Nanobody substitutions against Immunity protein 50

Target, Immunity protein 50 from Enterobacterales (possibly a single domain): MNIIDAIDSNLFLKELFPLGLTEDVFLGQIGFDVEGRISLNIHTKQRPEKEIVKWGVWGKDYDVIVIKLLGRGGKSVNIKNLKNINYSPLFIAQHNDGYIIKQVSDSWSVEFDFDIMIFQRCNVYIDGGDDPAL

Starting nanobody: QVQLQESGGGLVQAGGSLRLSCAASGNIFSKNAYGWYRQAPGKEREFVAGINSYGVTIYADSVKGRFTISRDNAKNTVYLQMNSLKPEDTAVYYCAVHSSGSFVFVNSAAYWGQGTQVTVSS

The two are predicted to dock like this:
């Protein structure tokens, strides 16, 4: 089981990554509101197993895939030194009521929970551009 | 094939401490995530603590601040230090190894230990 298995409406993601996300990821945008709604963008440099014509050629036209997610049921958030966030292993634990996500590196950390996370769409870009998350 | 053997359970008074050990046999210990789970009578098995292949830890809210998971790759052993124990912590505690180095889901456990009983008396 992988993070993709914890995402609703995940058929396209499973076609891209049949073995799941197995490499370090970047949490490029993390949003929370007072109603427990979550927006989450996961960036991956992992080559997809499926060719998507409108994205062009892997390695030439794009080498990053952004997975855009909307979630609900967020109860707590702990973030330290957000400006230092970078590609890192993503750790996920399932509790009966939902999931806990954590990412940690030398001087930064992100930890939050959610009940449901729903896939919205993917965007792609070439790393080294001026606008990697949008 | 991986085999897991828990030890360190027992009877303890409320406020006391126990240290559980989970000895793993096999060559892939350092690349796997491990979890501690517990099951009280009449309840579903629940997550307690997890540790990934990089040593990063996650805890259930009910044990955060009281329990500490750790691993010793040289000994192929995962530990659960349980402090400030409460009667509500009474359960059979299970160690699990997960096929991923980063994901600890109840349904994704590749192997389970046999369990060790922890009983906390008032």
């Amino acid at each position: 089981m992988n993070i993709i298995d914890a995402i609703d409406s995940n058929l396209f993601l499973k076609e891209l990554f049949p073995l799941g996300l197995t490499e370090d990821v970047f949490l490029g945008q993390i949003g929370f509101d007072v109603e427990g709604r979550i927006s989450l963008n996961i960036h991956t440099k992992q080559r997809p197993e499926k060719e998507i014509v409108k994205w062009g050629v892997w390695g030439k036209d794009y080498d990053v895939i952004v997975i855009k997610l909307l979630g609900r049921g967020g109860k707590s958030v702990n973030i330290k030194n957000l400006k230092n966030i970078n590609y890192s292993p993503l750790f996920i634990a399932q509790h009966n009521d939902g999931y806990i996500i954590k990412q940690v590196s030398d001087s930064w950390s992100v930890e939050f929970d959610f009940d449901i996370m729903i896939f919205q769409r993917c965007n792609v870009y070439i790393d080294g551009g001026d606008d990697p998350a949008l | 094939q991986v085999q897991l053997q828990e030890s360190g359970g027992g009877l303890v008074q409320a406020g006391g401490s126990l240290r559980l050990s989970c000895a793993a046999s096999g060559n892939i210990f350092s690349k796997n995530a491990y979890g501690w789970y517990r099951q009280a009578p009449g309840k579903e098995r629940e997550f307690v603590a997890g540790i990934n292949s990089y040593g990063v830890t996650i805890y259930a809210d009910s044990v955060k601040g009281r329990f500490t998971i750790s691993r010793d790759n040289a000994k192929n052993t995962v530990y659960l230090q349980m402090n400030s124990l409460k009667p509500e912590d009474t359960a059979v505690y299970y160690c699990a190894v997960h096929s991923s180095g980063s994901f600890v889901f109840v349904n994704s456990a590749a192997y389970w230990g046999q369990g060790t009983q922890v009983t906390v008396s008032s």

The site centres on target residues 89–104, largely strand, and the target's N-terminus. Binder CDR3 makes backbone hydrogen bonds with target I92 and Q94, while CDR2 covers target F91, I100 and K102. In the framework, binder K64 forms a salt bridge with target E111. Numbering is sequential along each chain, not by an antibody scheme.

All structures and binding outcomes here are computed, not measured. Each design is made from the baseline, the best sequence so far, and compared with it. Substitutions always refer to the binder.

1. T57→K with F103→M gives a large predicted loss. In the baseline, binder T57 has a backbone hydrogen bond to target K102, and binder F103 rests against target N2, I3 and I92. The variant has no reliable placement. A lysine beside target K102 may be repelled, but the two substitutions cannot be separated.

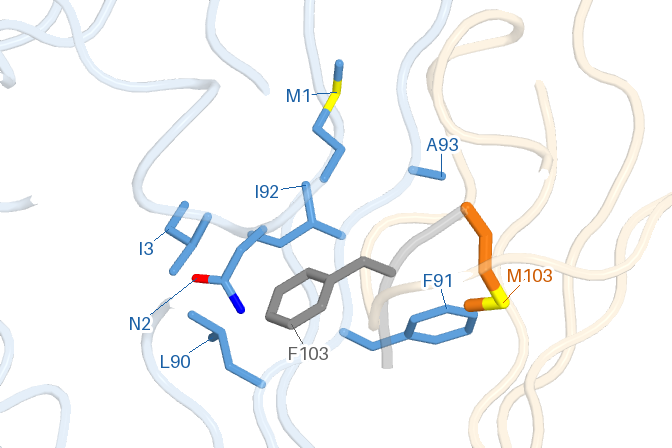
F103→M, overlaid on the earlier pose near target N2, I3 and I92, with the old side chain gray, the new one orange and target residues blue. Here and below, any dashes link polar atoms that lie close in one sampled model; the text follows the consensus of the predictions, so the two can differ.

2. I58→T and F105→M also bring a large predicted loss. Binder I58 lies across target F91, I92, A93, I100 and K102, while binder F105 reaches target M1, N2, I92, A93, Q94 and Y99. The new pose is uncertain. Polar threonine and flexible methionine may cover these partly hydrophobic surfaces less well.

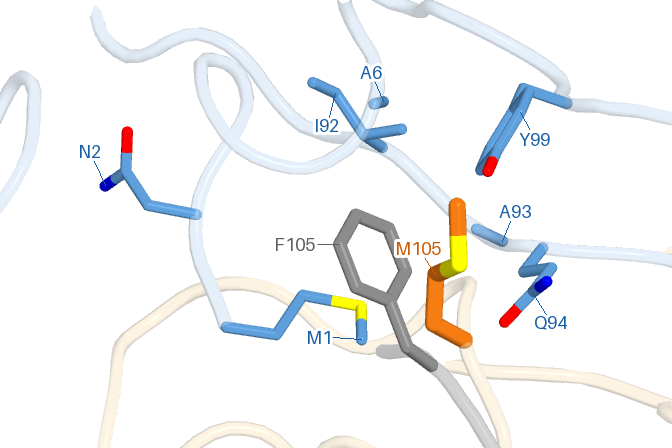
F105→M, overlaid on the earlier pose near target M1, N2, I92 and Y99.

3. The pair T57→P and S108→T yields a predicted loss. Neither the hydrogen bond from binder position 57 to target K102 nor the contact between position 108 and target M1 can be confirmed, since the variant docks unconvincingly. Proline restricts the backbone and could distort this part of CDR2.

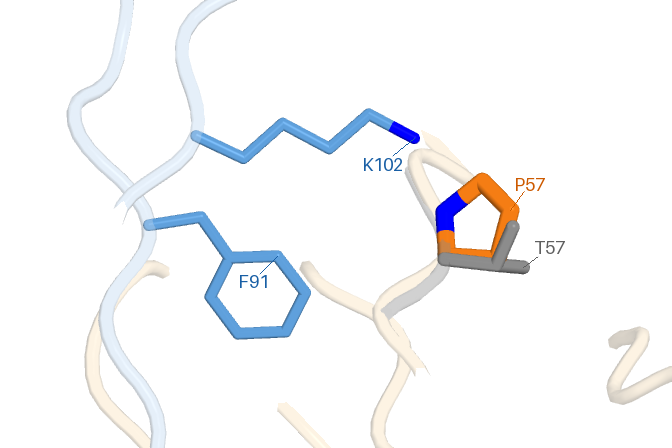
T57→P beside target F91 and K102.

4. A large predicted loss follows V56→P with I58→F. Both original CDR2 residues touch target F91 and K102, and binder V56 also meets target V104. No dependable complex emerges. Beta-branched side chains suit an extended backbone, so proline may disturb the strand, or the larger ring may crowd the interface.

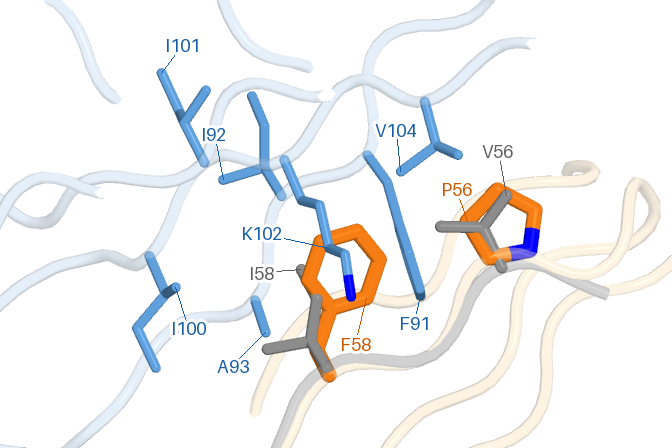
V56→P and I58→F, overlaid on the earlier pose near target F91, I100 and K102.

5. Y54→E with V104→L produces a predicted gain. Binder Y54 leans on target P89, which the glutamate only grazes. Binder L104 keeps valine's backbone hydrogen bonds to target I92 and Q94 and its contact with F91, and now reaches A93 too. Elsewhere, binder F105 loses contact with target Q94. Leucine's longer reach may help, though neither substitution is tested alone. Both enter the baseline.

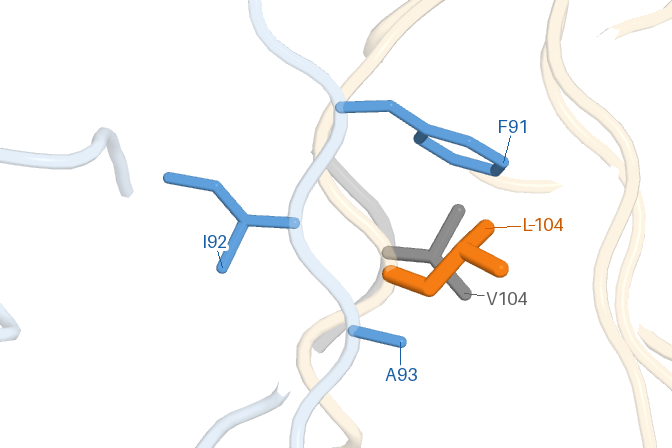
Binder V104→L beside target F91, I92 and A93.

6. For V56→M with F105→D, the result is a large predicted loss. Binder V56 had contacted target F91, K102 and V104, and binder F105 target M1, N2, I92 and Y99. The nanobody now adopts a different pose, in which neither new residue holds a consistent contact. Burying a carboxylate in place of an aromatic ring is probably costly.

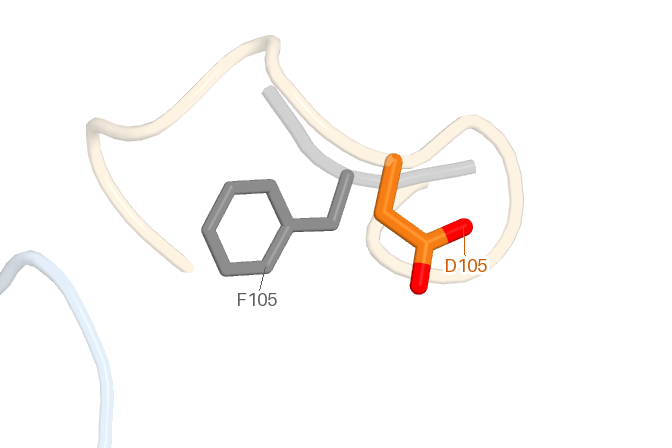
F105→D, with the old binder overlaid on the new pose and no target residue near enough to draw.

7. S102→P and F105→R lead to a large predicted loss. Binder S102 pairs backbone to backbone with target I92, which binder F105 also touches, but the variant's position is unresolved. Proline lacks an amide hydrogen and may upset the pairing, while arginine brings charge to the space the ring filled.

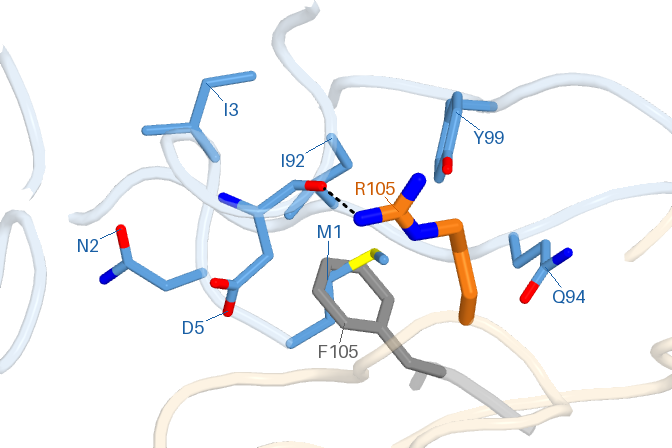
F105→R among target M1, N2, D5, I92 and Y99.

8. Combining I58→V with Y59→M causes a large predicted loss. Binder V58 still touches target F91, I100 and K102 but no longer reaches I92 or A93. Binder position 59 only brushes target I100, whether tyrosine or methionine. The lost contacts suggest that isoleucine's extra carbon matters, although Y59 could also support the nanobody's own structure.

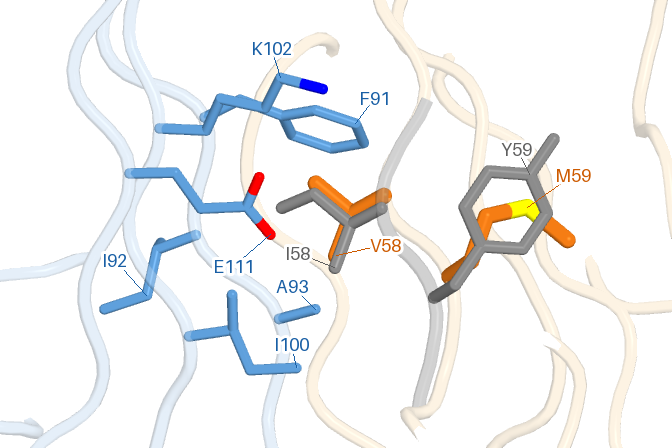
I58→V and Y59→M near target F91, I92, A93 and I100.

9. I58→L, together with the reversion L104→V, gives a large predicted loss. Binder I58 and L104 both contact target F91 and A93 in the baseline, and the variant cannot be placed with confidence. The starting design docks with valine at 104, so suspicion falls on leucine's different branching at 58, though that remains an inference.

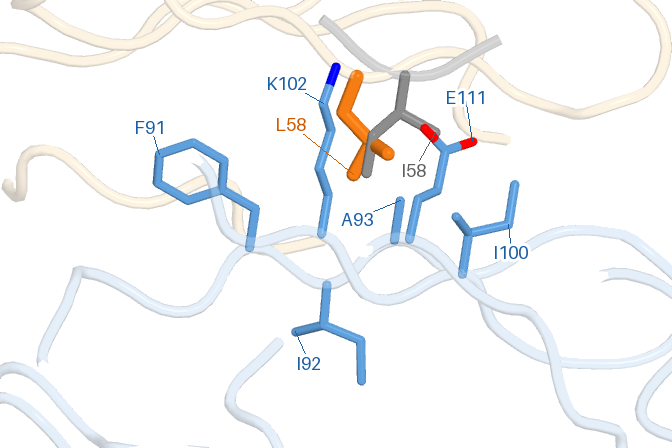
I58→L near target F91, A93, I100 and K102.

10. With G50→L and Y59→W comes a large predicted loss. Binder G50 only skims target F91, as binder Y59 does target I100, and no trustworthy pose is found for their replacements. Both add bulk, possibly where CDR2 has no room for it.

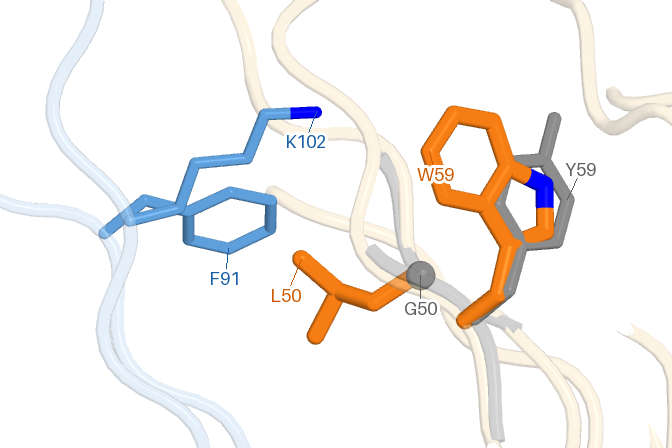
G50→L and Y59→W, overlaid on the earlier pose near target F91 and K102.

11. N52→F with F103→A brings a predicted gain. Binder F52 meets target F91 as asparagine did, now offering one aromatic ring to another. Binder A103 gives up the packing against target N2, I3 and I92, lying only loosely by M1, N2 and I92. Target F91 gains binder E54 as a neighbour and loses binder L104, while binder F105 trades target N2 for D5. Better packing around F91 plausibly outweighs the missing ring at 103, though removing that ring might itself help. Both substitutions are carried forward.

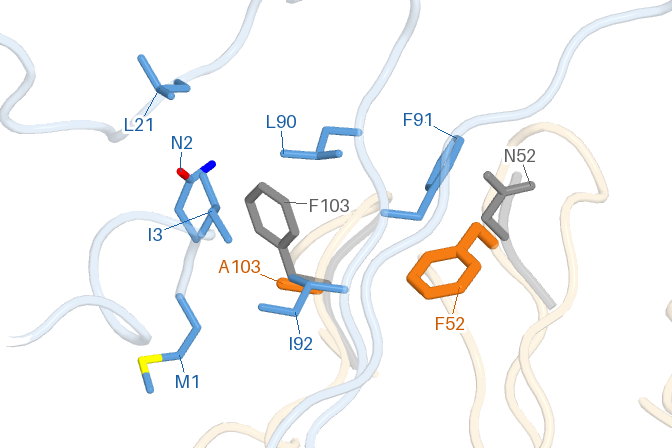
N52→F and F103→A near target N2, I3, F91 and I92.

12. A predicted gain follows S102→L with A110→D. Like the serine in this baseline, binder L102 touches target F91 and shares a backbone hydrogen bond with I92. Binder position 110 has no lasting target contact before or after, and binder F105 shifts back from target D5 to N2. Leucine may be a better nonpolar partner for F91, but the contacts alone do not explain the gain. The baseline takes both substitutions.

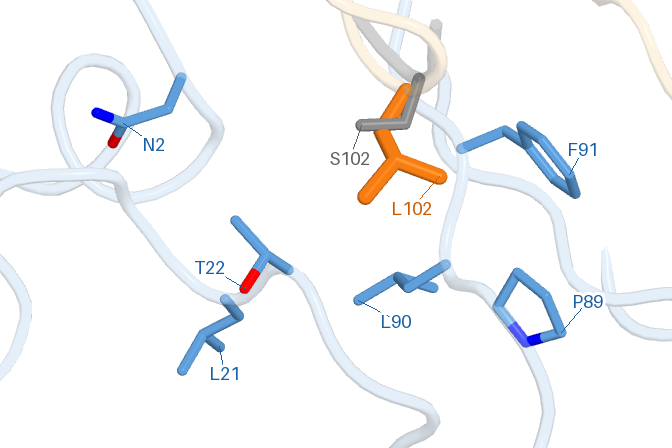
S102→L near target L21, P89, L90 and F91.

13. F52→L and S108→P result in a large predicted loss. Binder F52 sits against target F91 and binder S108 against target M1, whereas the variant has no credible docking. Leucine may not replace the aromatic contact, or proline may bend CDR3 unfavorably.

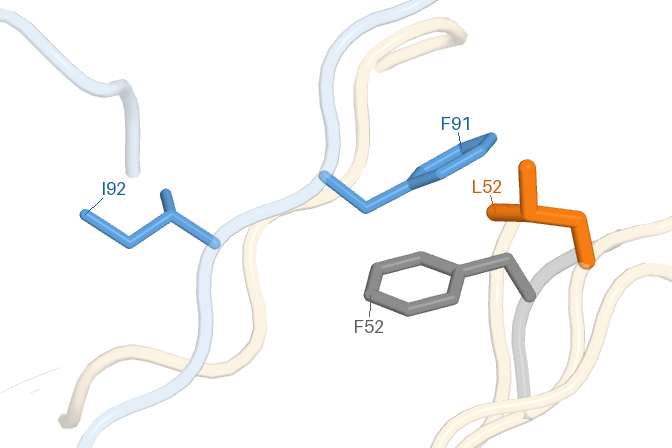
F52→L beside target F91 and I92.

14. Pairing F52→M with L104→G produces a large predicted loss. The substitutions remove the binder's ring beside target F91 and its side chain against target A93, and the resulting pose is unreliable. Glycine can still form backbone hydrogen bonds, but its flexibility may loosen the segment paired with target I92 and Q94.

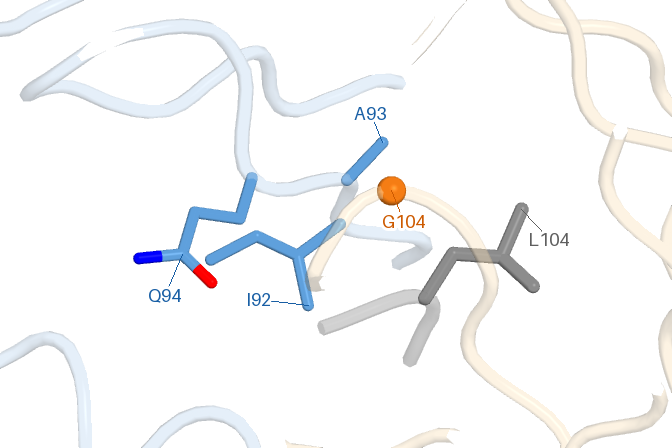
L104→G, overlaid on the earlier pose beside target I92, A93 and Q94.

15. L102→I with F105→D gives a large predicted loss. Binder I102 preserves leucine's contact with target F91 and its hydrogen bond with I92. Binder D105 retains target M1 and Q94 but loses N2, I92 and Y99. Binder V106 also loses a backbone hydrogen bond to target Q94, while binder A103 settles against target M1. The lost contacts cluster around position 105, making aspartate the likelier cause.

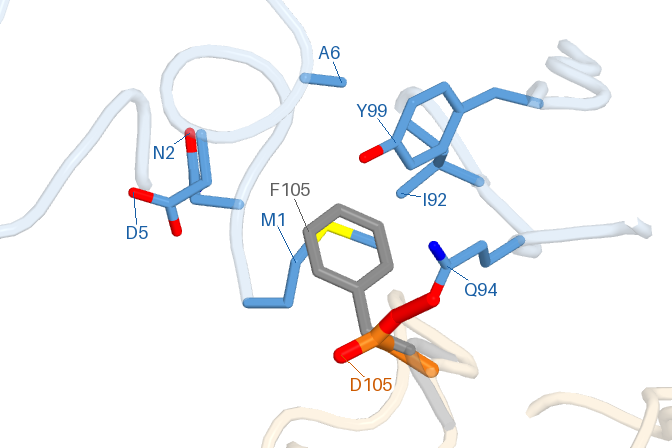
F105→D among target M1, N2, I92, Q94 and Y99.

The best overall is design 12, a large predicted gain over the start, with a confidently modelled interface. It carries N52→F, Y54→E, S102→L, F103→A, V104→L and A110→D.

Final sequence: QVQLQESGGGLVQAGGSLRLSCAASGNIFSKNAYGWYRQAPGKEREFVAGIFSEGVTIYADSVKGRFTISRDNAKNTVYLQMNSLKPEDTAVYYCAVHSSGLALFVNSADYWGQGTQVTVSS

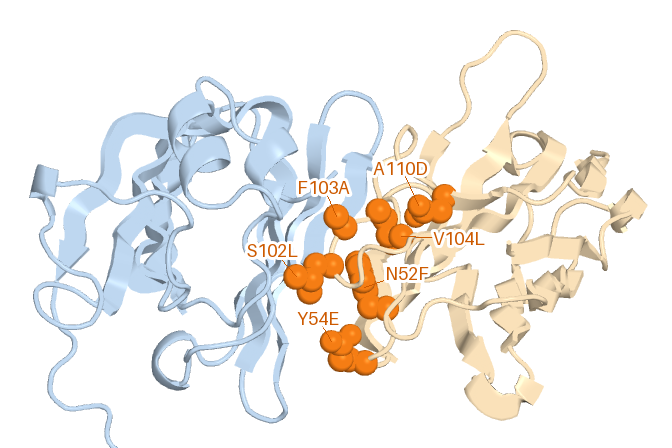
The whole final complex, with the target pale blue, the binder pale orange and side chains that differ from the start as orange spheres.

The predictions favor a binder that surrounds target F91 with nonpolar side chains and pairs its CDR3 backbone with target I92 and Q94. In CDR2, that means phenylalanine at 52, valine at 56 and isoleucine at 58, where even designs with valine or leucine fare much worse. In CDR3, it means leucines at 102 and 104, and phenylalanine at 105 between the target's N-terminus and Y99. Binder position 103 can be small, and acidic residues are accepted at 54 and 110. The framework keeps F47 and A60 against target H95, and its salt bridge to target E111.

The predictions disfavor charge or methionine at binder 105, added bulk at 50 and 59 together, glycine at 104, and proline in the contacting loops. Because every substitution is tested with a partner, these preferences for single positions remain inferences.